Side-chain swaps in a minibinder designed against a BrnT family toxin

The starting design was a 63-residue minibinder that laid a long N-terminal loop and a single helix across a BrnT family toxin from Eubacteriales. All structures and binding outcomes described here were computed predictions, and none was measured experimentally.

Target sequence: MLFEWDDNKEKINIVKHGIDFSTAAHVFQDENRIEFFDEVHSEYEDRYITIGQINGIAIIVMVVYTERENAIRIISARKATNQERRMYYDCP

Starting binder sequence: QPYPESIFGGDPQDYEPDPDAQPDEQLSPEQRRRRAERRARVRARNAELYAALLAEWRRRRAQ

Predicted complex (target, then binder):
Amino acid sequence: MLFEWDDNKEKINIVKHGIDFSTAAHVFQDENRIEFFDEVHSEYEDRYITIGQINGIAIIVMVVYTERENAIRIISARKATNQERRMYYDCP
Amino acid sequence: QPYPESIFGGDPQDYEPDPDAQPDEQLSPEQRRRRAERRARVRARNAELYAALLAEWRRRRAQ
């Protein structure tokens, strides 16, 4: 699984959320992650949202991404809200 | 139909378009088919969960 991102978006994300995208990419190793199609923000290119855990860190993250032919392109990443964390733990 | 209210938090800037976006017009027919299949699969896989979450959001707003 390959990852890519815009370097300027990563810089903004680090300042705003304290998470770089190489770290955020680890969420895709979580077999229990939940994934949604982003109904609001897919007007120009399909957007997806995943909520999952990063190995070795006791936090749940939310990652906005798109799929490209040969890579997952990360758009933003942050800690999950309390409601989003509940989605993750309460998902059947 | 209008988009259901967002169940995800965060800043609108976190959702801004990718400057390197690839709209359907730039894809081959096969690439468009694969994109549509991925979209349909993800929607179908989580349809019941997404609907339940939206219903919860709407109930909380109505209180």

In the binder's loop, Phe8 rested against target Phe36, Ile49 and Ile51, and Tyr15 against target His41, Met62 and Val64. Binder Asp14 paired with target Lys16, and binder Asp18 with target Arg68 and Arg73. The helix presented arginines to target Glu39, Glu45, Asp46, Glu67 and Glu69, and nonpolar side chains to the surface around target Phe36. Each candidate was made from the best design so far, termed the baseline, and swaps were carried forward only when they improved on it.

The swap p.Asp18Arg yielded a looser predicted binder than the starting design. The aspartate's salt bridges to target Arg68 and Arg73 disappeared, and the arginine merely grazed target Lys9. A positive side chain probably suited this basic patch poorly.

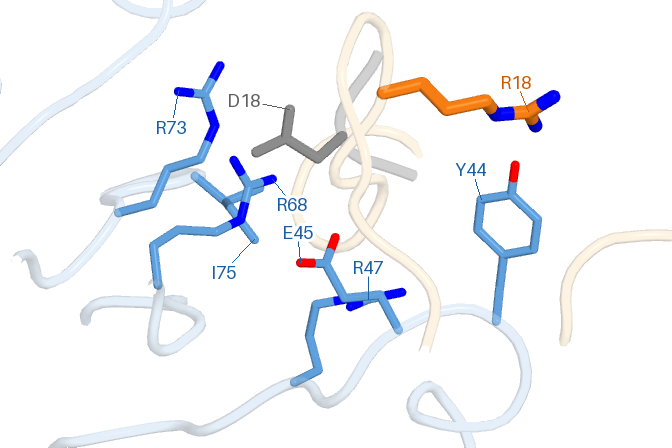
Binder swap p.Asp18Arg, with the old side chain in gray, the new one in orange and target residues, including Arg68 and Arg73, in blue. Each close-up shows one of several predicted models, with close polar atoms joined by dashes; a bond that most other predictions lack is treated as absent in the text.

With p.Ile7Pro + p.Gly10Thr included, the binder was predicted to track the baseline closely. Binder Ile7 had leaned on target Met87, whereas proline only brushed target Glu84. Binder Gly10 had scarcely reached target Arg78, and threonine found no lasting partner. Both loop positions appeared peripheral.

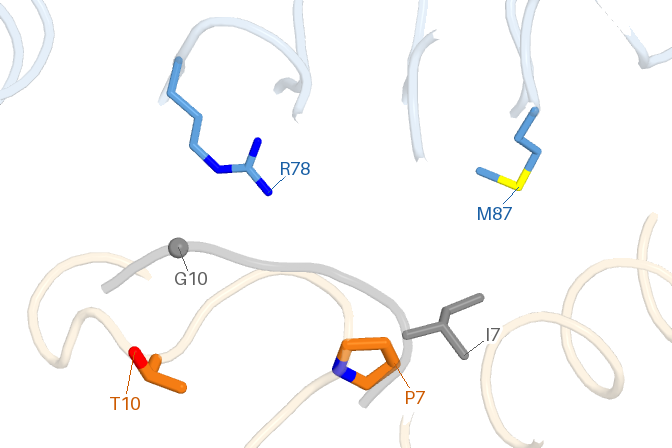
Swaps p.Ile7Pro + p.Gly10Thr with target Arg78 and Met87.

Incorporating p.Gln31Asn did not appreciably alter predicted affinity. The shorter amide, early in the helix, gave up a hydrogen bond to target Glu69, and binder Arg34 lost its salt bridge to the same residue. These links may have mattered little, or been offset by new contacts from binder Arg38 to target Glu35 and Tyr65.

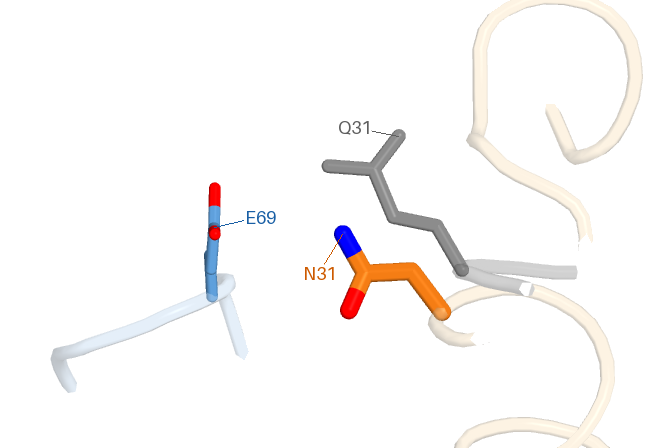
Swap p.Gln31Asn with target Glu69.

Candidate p.Tyr15Phe was predicted to be affinity-preserving. This loop ring still lay against target His41, Met62 and Val64, now also met target Ile49, and kept its main-chain hydrogen bond to target Arg47. The hydroxyl seemed dispensable in this largely nonpolar site.

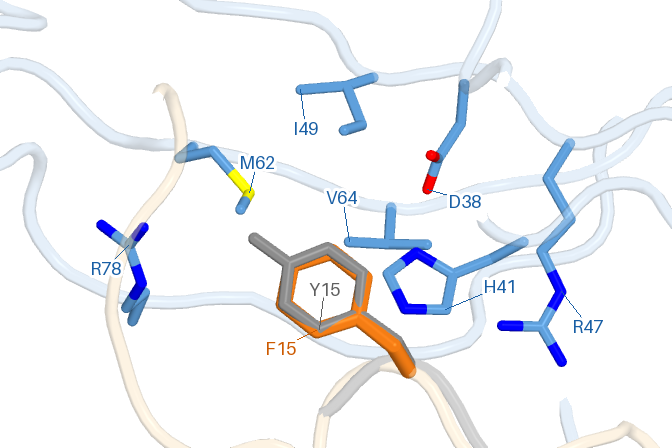
Swap p.Tyr15Phe with target His41, Arg47, Ile49, Met62 and Val64.

Swapping in p.Asp18Ser left a weaker predicted binder. Serine formed a hydrogen bond to target Arg73 in place of the salt bridges to target Arg68 and Arg73. Together with the arginine result, this suggested that the site favored a negative charge over polarity alone.

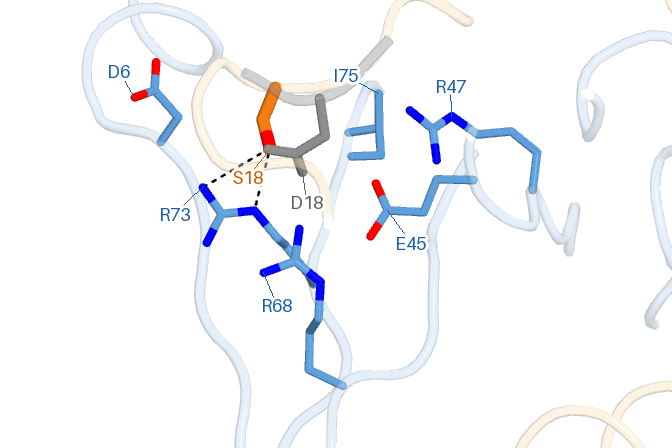
Swap p.Asp18Ser with target Arg68, Arg73 and Ile75.

The pair p.Asp18Glu + p.Val42His yielded a looser modelled binder. The longer acid bridged target Lys9 and Arg73 instead of Arg68 and Arg73, and the binder shifted on the target. In the helix, valine had nestled among target Phe36, Phe37 and Tyr48; the more polar histidine lost touch with the first and hydrogen-bonded to the last. The effects of the two swaps could not be separated.

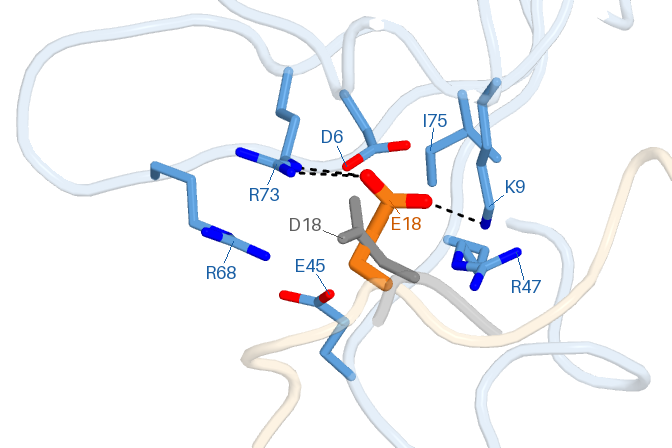
Swap p.Asp18Glu with target Lys9, Arg68, Arg73 and Ile75.

With p.Asp14Trp + p.Arg43Asn included, the binder was predicted to underperform the baseline by a wide margin. Binder Asp14 had engaged target Lys16, His17 and Ser76, while Arg43 in the helix had lain on target Phe37 and paired with target Glu39. The candidate could not be placed reliably, so its new contacts were unknown. Either lost charge, or the bulk of tryptophan, could have been responsible.

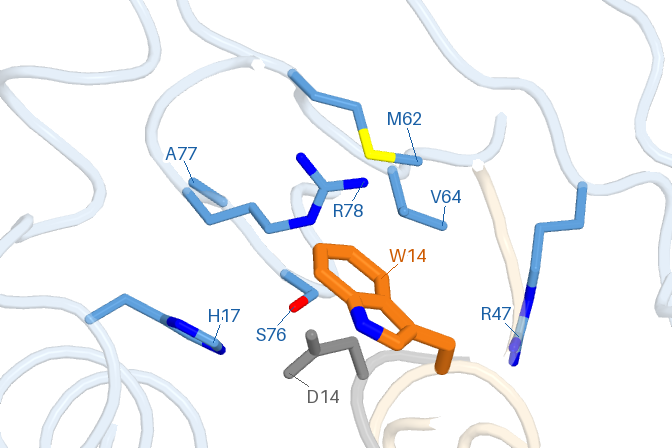
Swap p.Asp14Trp with target His17, Ser76 and Arg78.

Incorporating p.Arg60Glu left computed affinity essentially unchanged. Near the end of the helix, arginine had sat close to the similarly charged target Arg86, whereas glutamate hydrogen-bonded to target Gln83. Relieving that apparent repulsion brought no clear benefit.

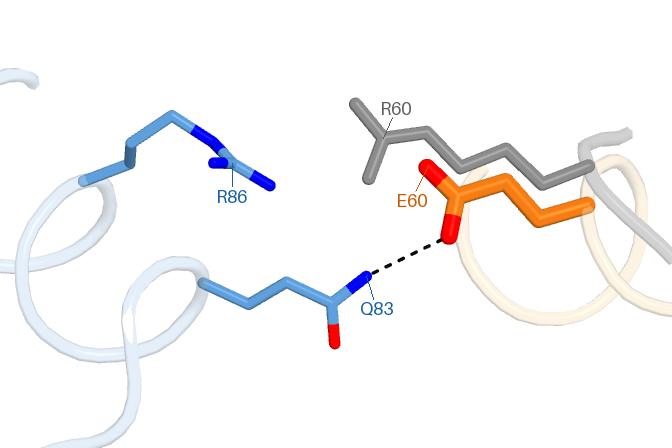
Swap p.Arg60Glu with target Gln83 and Arg86.

Candidate p.Arg38Lys was predicted to be affinity-enhancing and became the baseline. Arginine at this helix position had paired with target Glu67. Lysine kept that salt bridge, added another to target Glu35, hydrogen-bonded to target Tyr65 and lay along target Tyr48. Its compact charged tip may have fitted better between the acids than the broad guanidinium group.

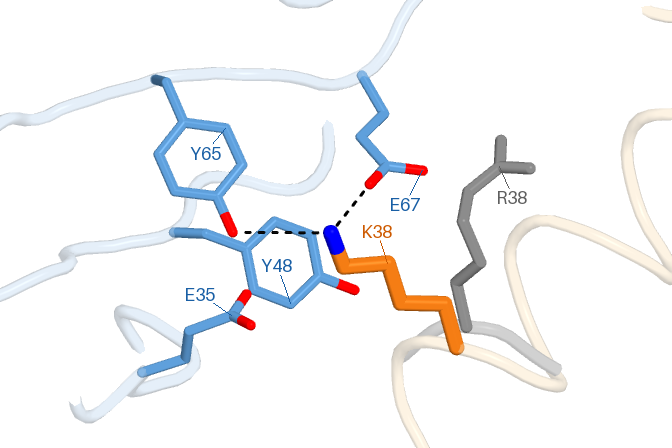
Swap p.Arg38Lys with target Glu35, Tyr48, Tyr65 and Glu67.

Swapping in p.Asp18Glu + p.Ala21Val left a predicted binder about as good as the new baseline. Glutamate again paired with target Lys9 and Arg73, and valine extended alanine's contact with target Glu45 to target Tyr44. The binder shifted, and its Phe8 left target Phe36 and Ile49. Tolerance of glutamate here cast suspicion on histidine in the earlier pair, although the baseline and partner swap both differed.

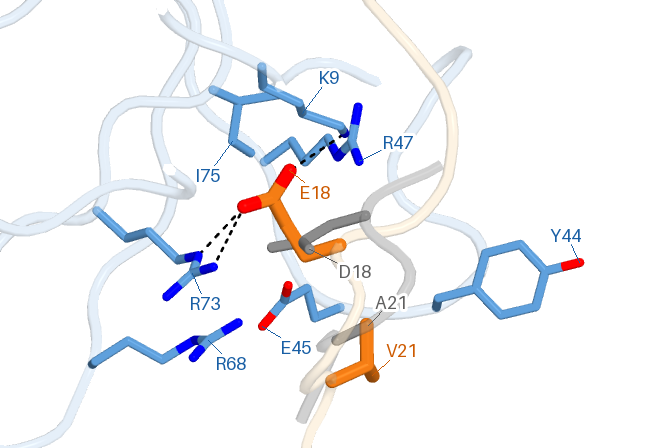
Swaps p.Asp18Glu + p.Ala21Val with target Lys9, Tyr44, Glu45 and Arg73.

The swap p.Val42Ile yielded a looser predicted binder. Isoleucine met the same target residues as valine, namely Glu35, Phe36, Phe37 and Tyr48, so these contacts did not explain the result. A snug site beneath the helix with little room for a larger side chain would fit both this candidate and the one carrying histidine.

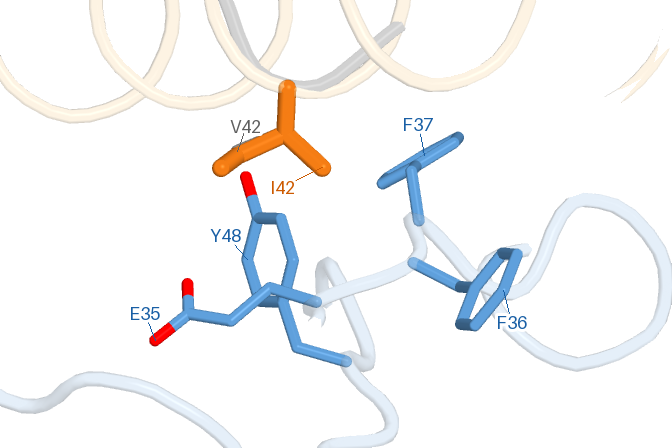
Swap p.Val42Ile with target Glu35, Phe36, Phe37 and Tyr48.

With p.Arg39Lys included, the binder was expected to underperform the baseline. Lysine retained the contact with target Phe37, the salt bridge to target Asp46 and the backbone hydrogen bond with target Tyr48, but no longer pressed against the aspartate. The visible difference was small; arginine's flat, wide head may have covered this spot more fully.

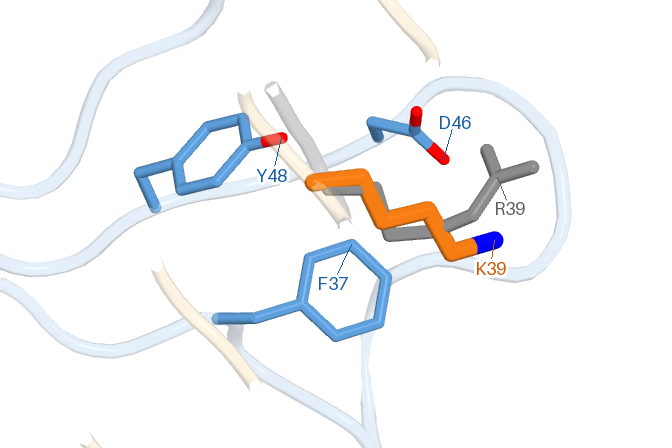
Swap p.Arg39Lys with target Phe37, Asp46 and Tyr48.

Incorporating p.Asn46Tyr reduced predicted affinity. From the middle of the helix, asparagine had hydrogen-bonded to the main chain of target Glu35 and Phe37. Tyrosine instead spread over target Ile34, Glu35, Phe36 and Cys91, while binder Ile7 and Phe8 parted from target Met87. The large ring may have disturbed how the helix and neighboring loop were seated.

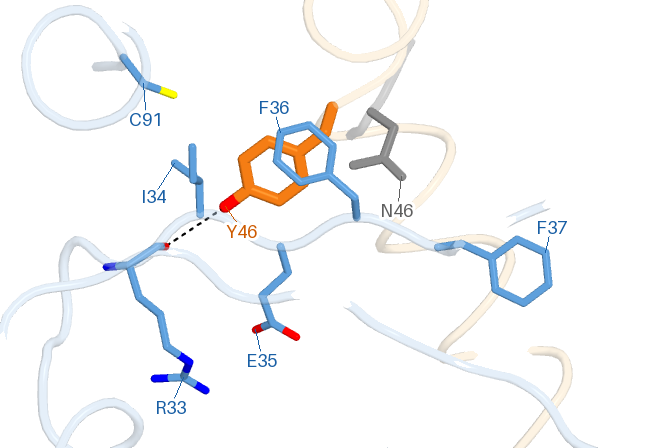
Swap p.Asn46Tyr with target Ile34, Glu35, Phe36, Phe37 and Cys91.

Candidate p.Ala21Trp + p.Leu49Ala was predicted to be strongly affinity-lowering. In the loop, tryptophan touched target Tyr44 as well as Glu45. In the helix, leucine had covered target Phe36 and Cys91, but alanine reached only the former. Binder Ile7 and Phe8 again left target Met87. Added loop bulk, reduced nonpolar cover from the helix, or both could have caused the drop.

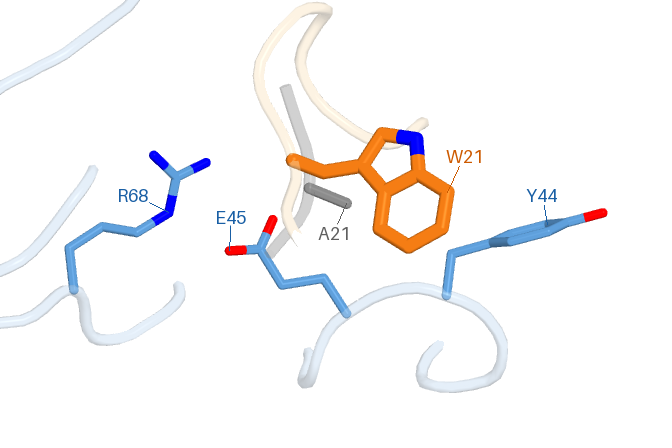
Swap p.Ala21Trp with target Tyr44, Glu45 and Arg68.

Swapping in p.Gln13Phe gave a stronger predicted binder, which became the baseline with p.Arg38Lys retained. Glutamine in the loop had offered a hydrogen bond to target Lys16. Phenylalanine settled along a target helix against Lys9, Ile12, Asn13 and Lys16, and its backbone hydrogen-bonded to target Lys9. The isoleucine and the hydrocarbon stems of the lysines probably provided a nonpolar bed for the ring.

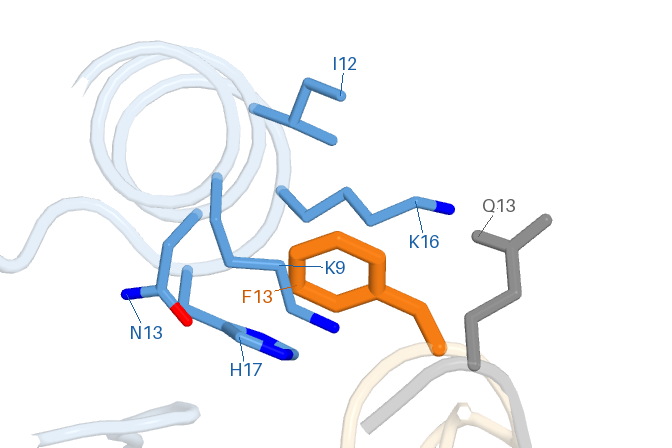
Swap p.Gln13Phe with target Lys9, Ile12, Asn13, Lys16 and His17.

The swap p.Ser6Pro yielded a predicted binder equivalent to the baseline. Serine had only skimmed target Gln83, whereas the proline backbone accepted a hydrogen bond from it. This part of the loop apparently accommodated a more rigid residue without profiting from it.

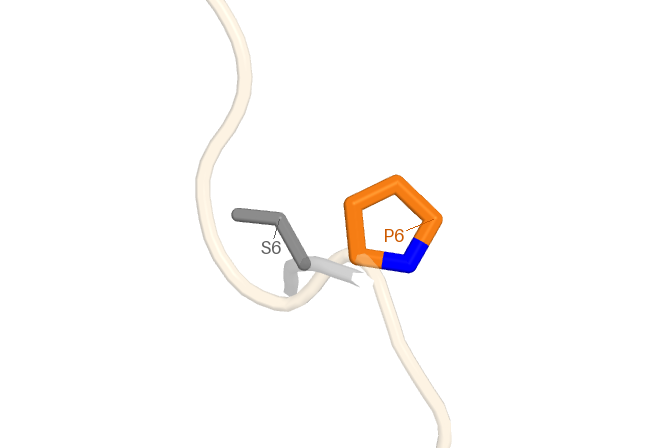
Swap p.Ser6Pro, with no target residue near enough to be drawn.

With p.Asp20Gln + p.Asn46Gly included, the binder was predicted to outbind the baseline, and both swaps were carried forward. Binder Asp20 had paired with target Arg73 but sat near the negative target Asp6. Neutral glutamine avoided that repulsion, hydrogen-bonded to target Arg73 and kept the backbone link to target Arg68. Glycine surrendered asparagine's bonds to the main chain of target Glu35 and Phe37, while binder Tyr3 gained a bond to the latter and a contact with target Phe36. Glycine may have made room for that tyrosine, but neither swap was tested alone.

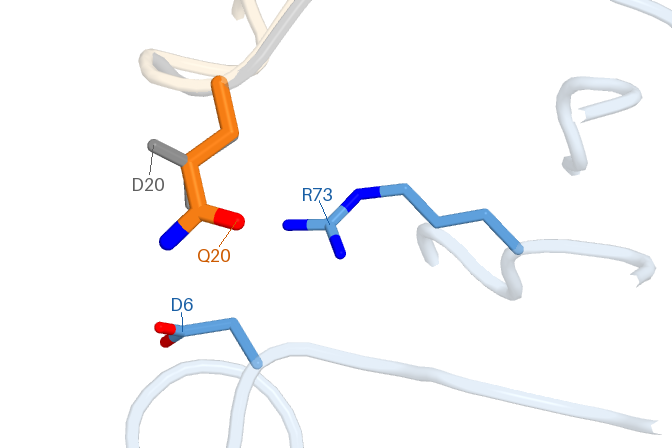
Swap p.Asp20Gln with target Asp6 and Arg73.

Incorporating p.Tyr3Asn + p.Asp14Gln sharply reduced computed affinity. Neither new loop residue held on to the target. Binder Tyr3 had engaged target Phe36 and Phe37, and binder Asp14 had bonded to target His17, Ser76 and Arg78. Both candidates that replaced Asp14 fared very poorly, suggesting an anchoring role, although each carried a second swap.

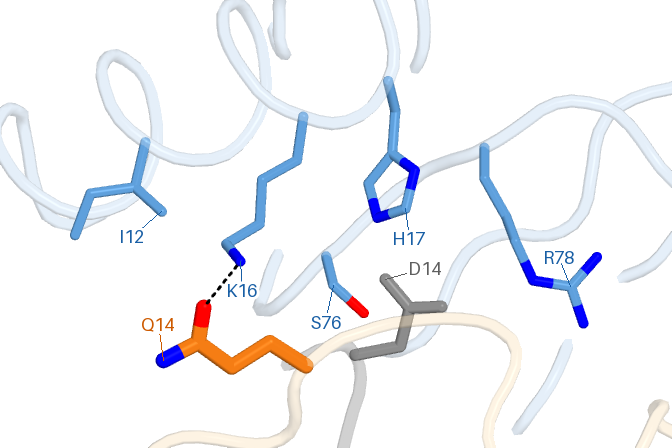
Swap p.Asp14Gln with target Lys16, His17, Ser76 and Arg78.

Candidate p.Pro2Arg was predicted to be affinity-preserving and was not retained. Proline had rested on target Glu39, and arginine made no persistent contact despite its complementary charge. Binder Asp11 gained a salt bridge to target Lys16. The tip of the loop seemed to contribute little.

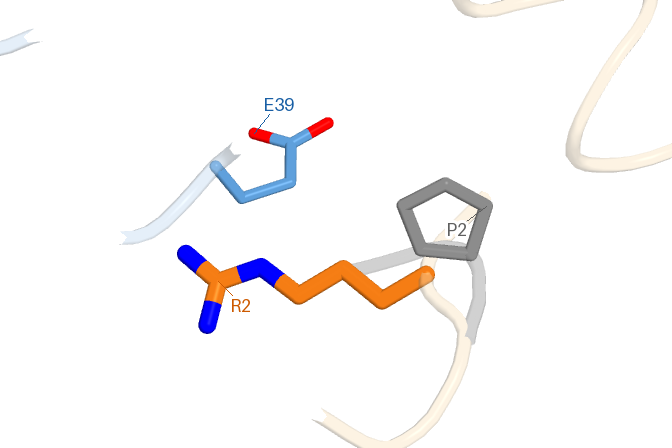
Swap p.Pro2Arg with target Glu39.

The best design overall carried p.Gln13Phe + p.Asp20Gln + p.Arg38Lys + p.Asn46Gly. It was predicted to bind far better than the starting design, and its interface was modelled with confidence.

Final binder sequence: QPYPESIFGGDPFDYEPDPQAQPDEQLSPEQRRRRAEKRARVRARGAELYAALLAEWRRRRAQ

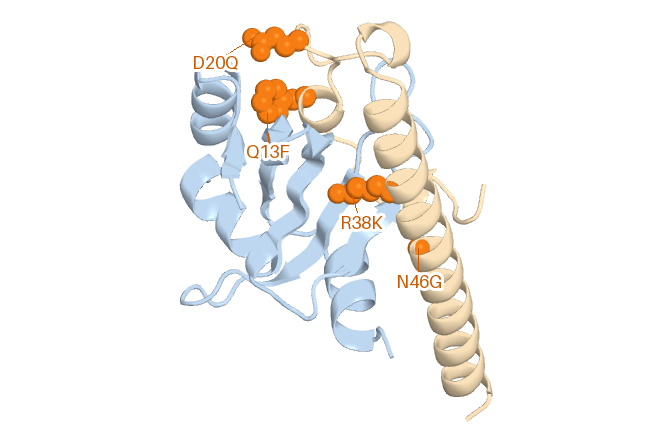
The whole final complex, with the target in pale blue, the binder in pale orange and side chains that differ from the start as orange spheres.

In the binder's loop, the predictions favored an aromatic ring at position 13 against the target helix around Ile12, and either tyrosine or phenylalanine at position 15 over target Met62 and Val64. They favored an acid at position 18 beside target Arg73 and, on the evidence of paired swaps, aspartate at position 14 near target His17 and Arg78. Neutral glutamine at position 20 was favored in combination with glycine at position 46, an arrangement in which binder Tyr3 reached the target strand at Phe36 and Phe37.

Along the binder's helix, the predictions favored lysine at position 38 beside target Glu67, arginine at position 39 beside target Asp46, and compact valine at position 42 among the target's aromatic rings. They argued against serine or arginine at position 18, lysine at 39, added bulk at 42 or 46, and tryptophan at 21 combined with alanine at 49. The swaps tried at binder positions 2, 6, 7, 10, 31 and 60 made little predicted difference.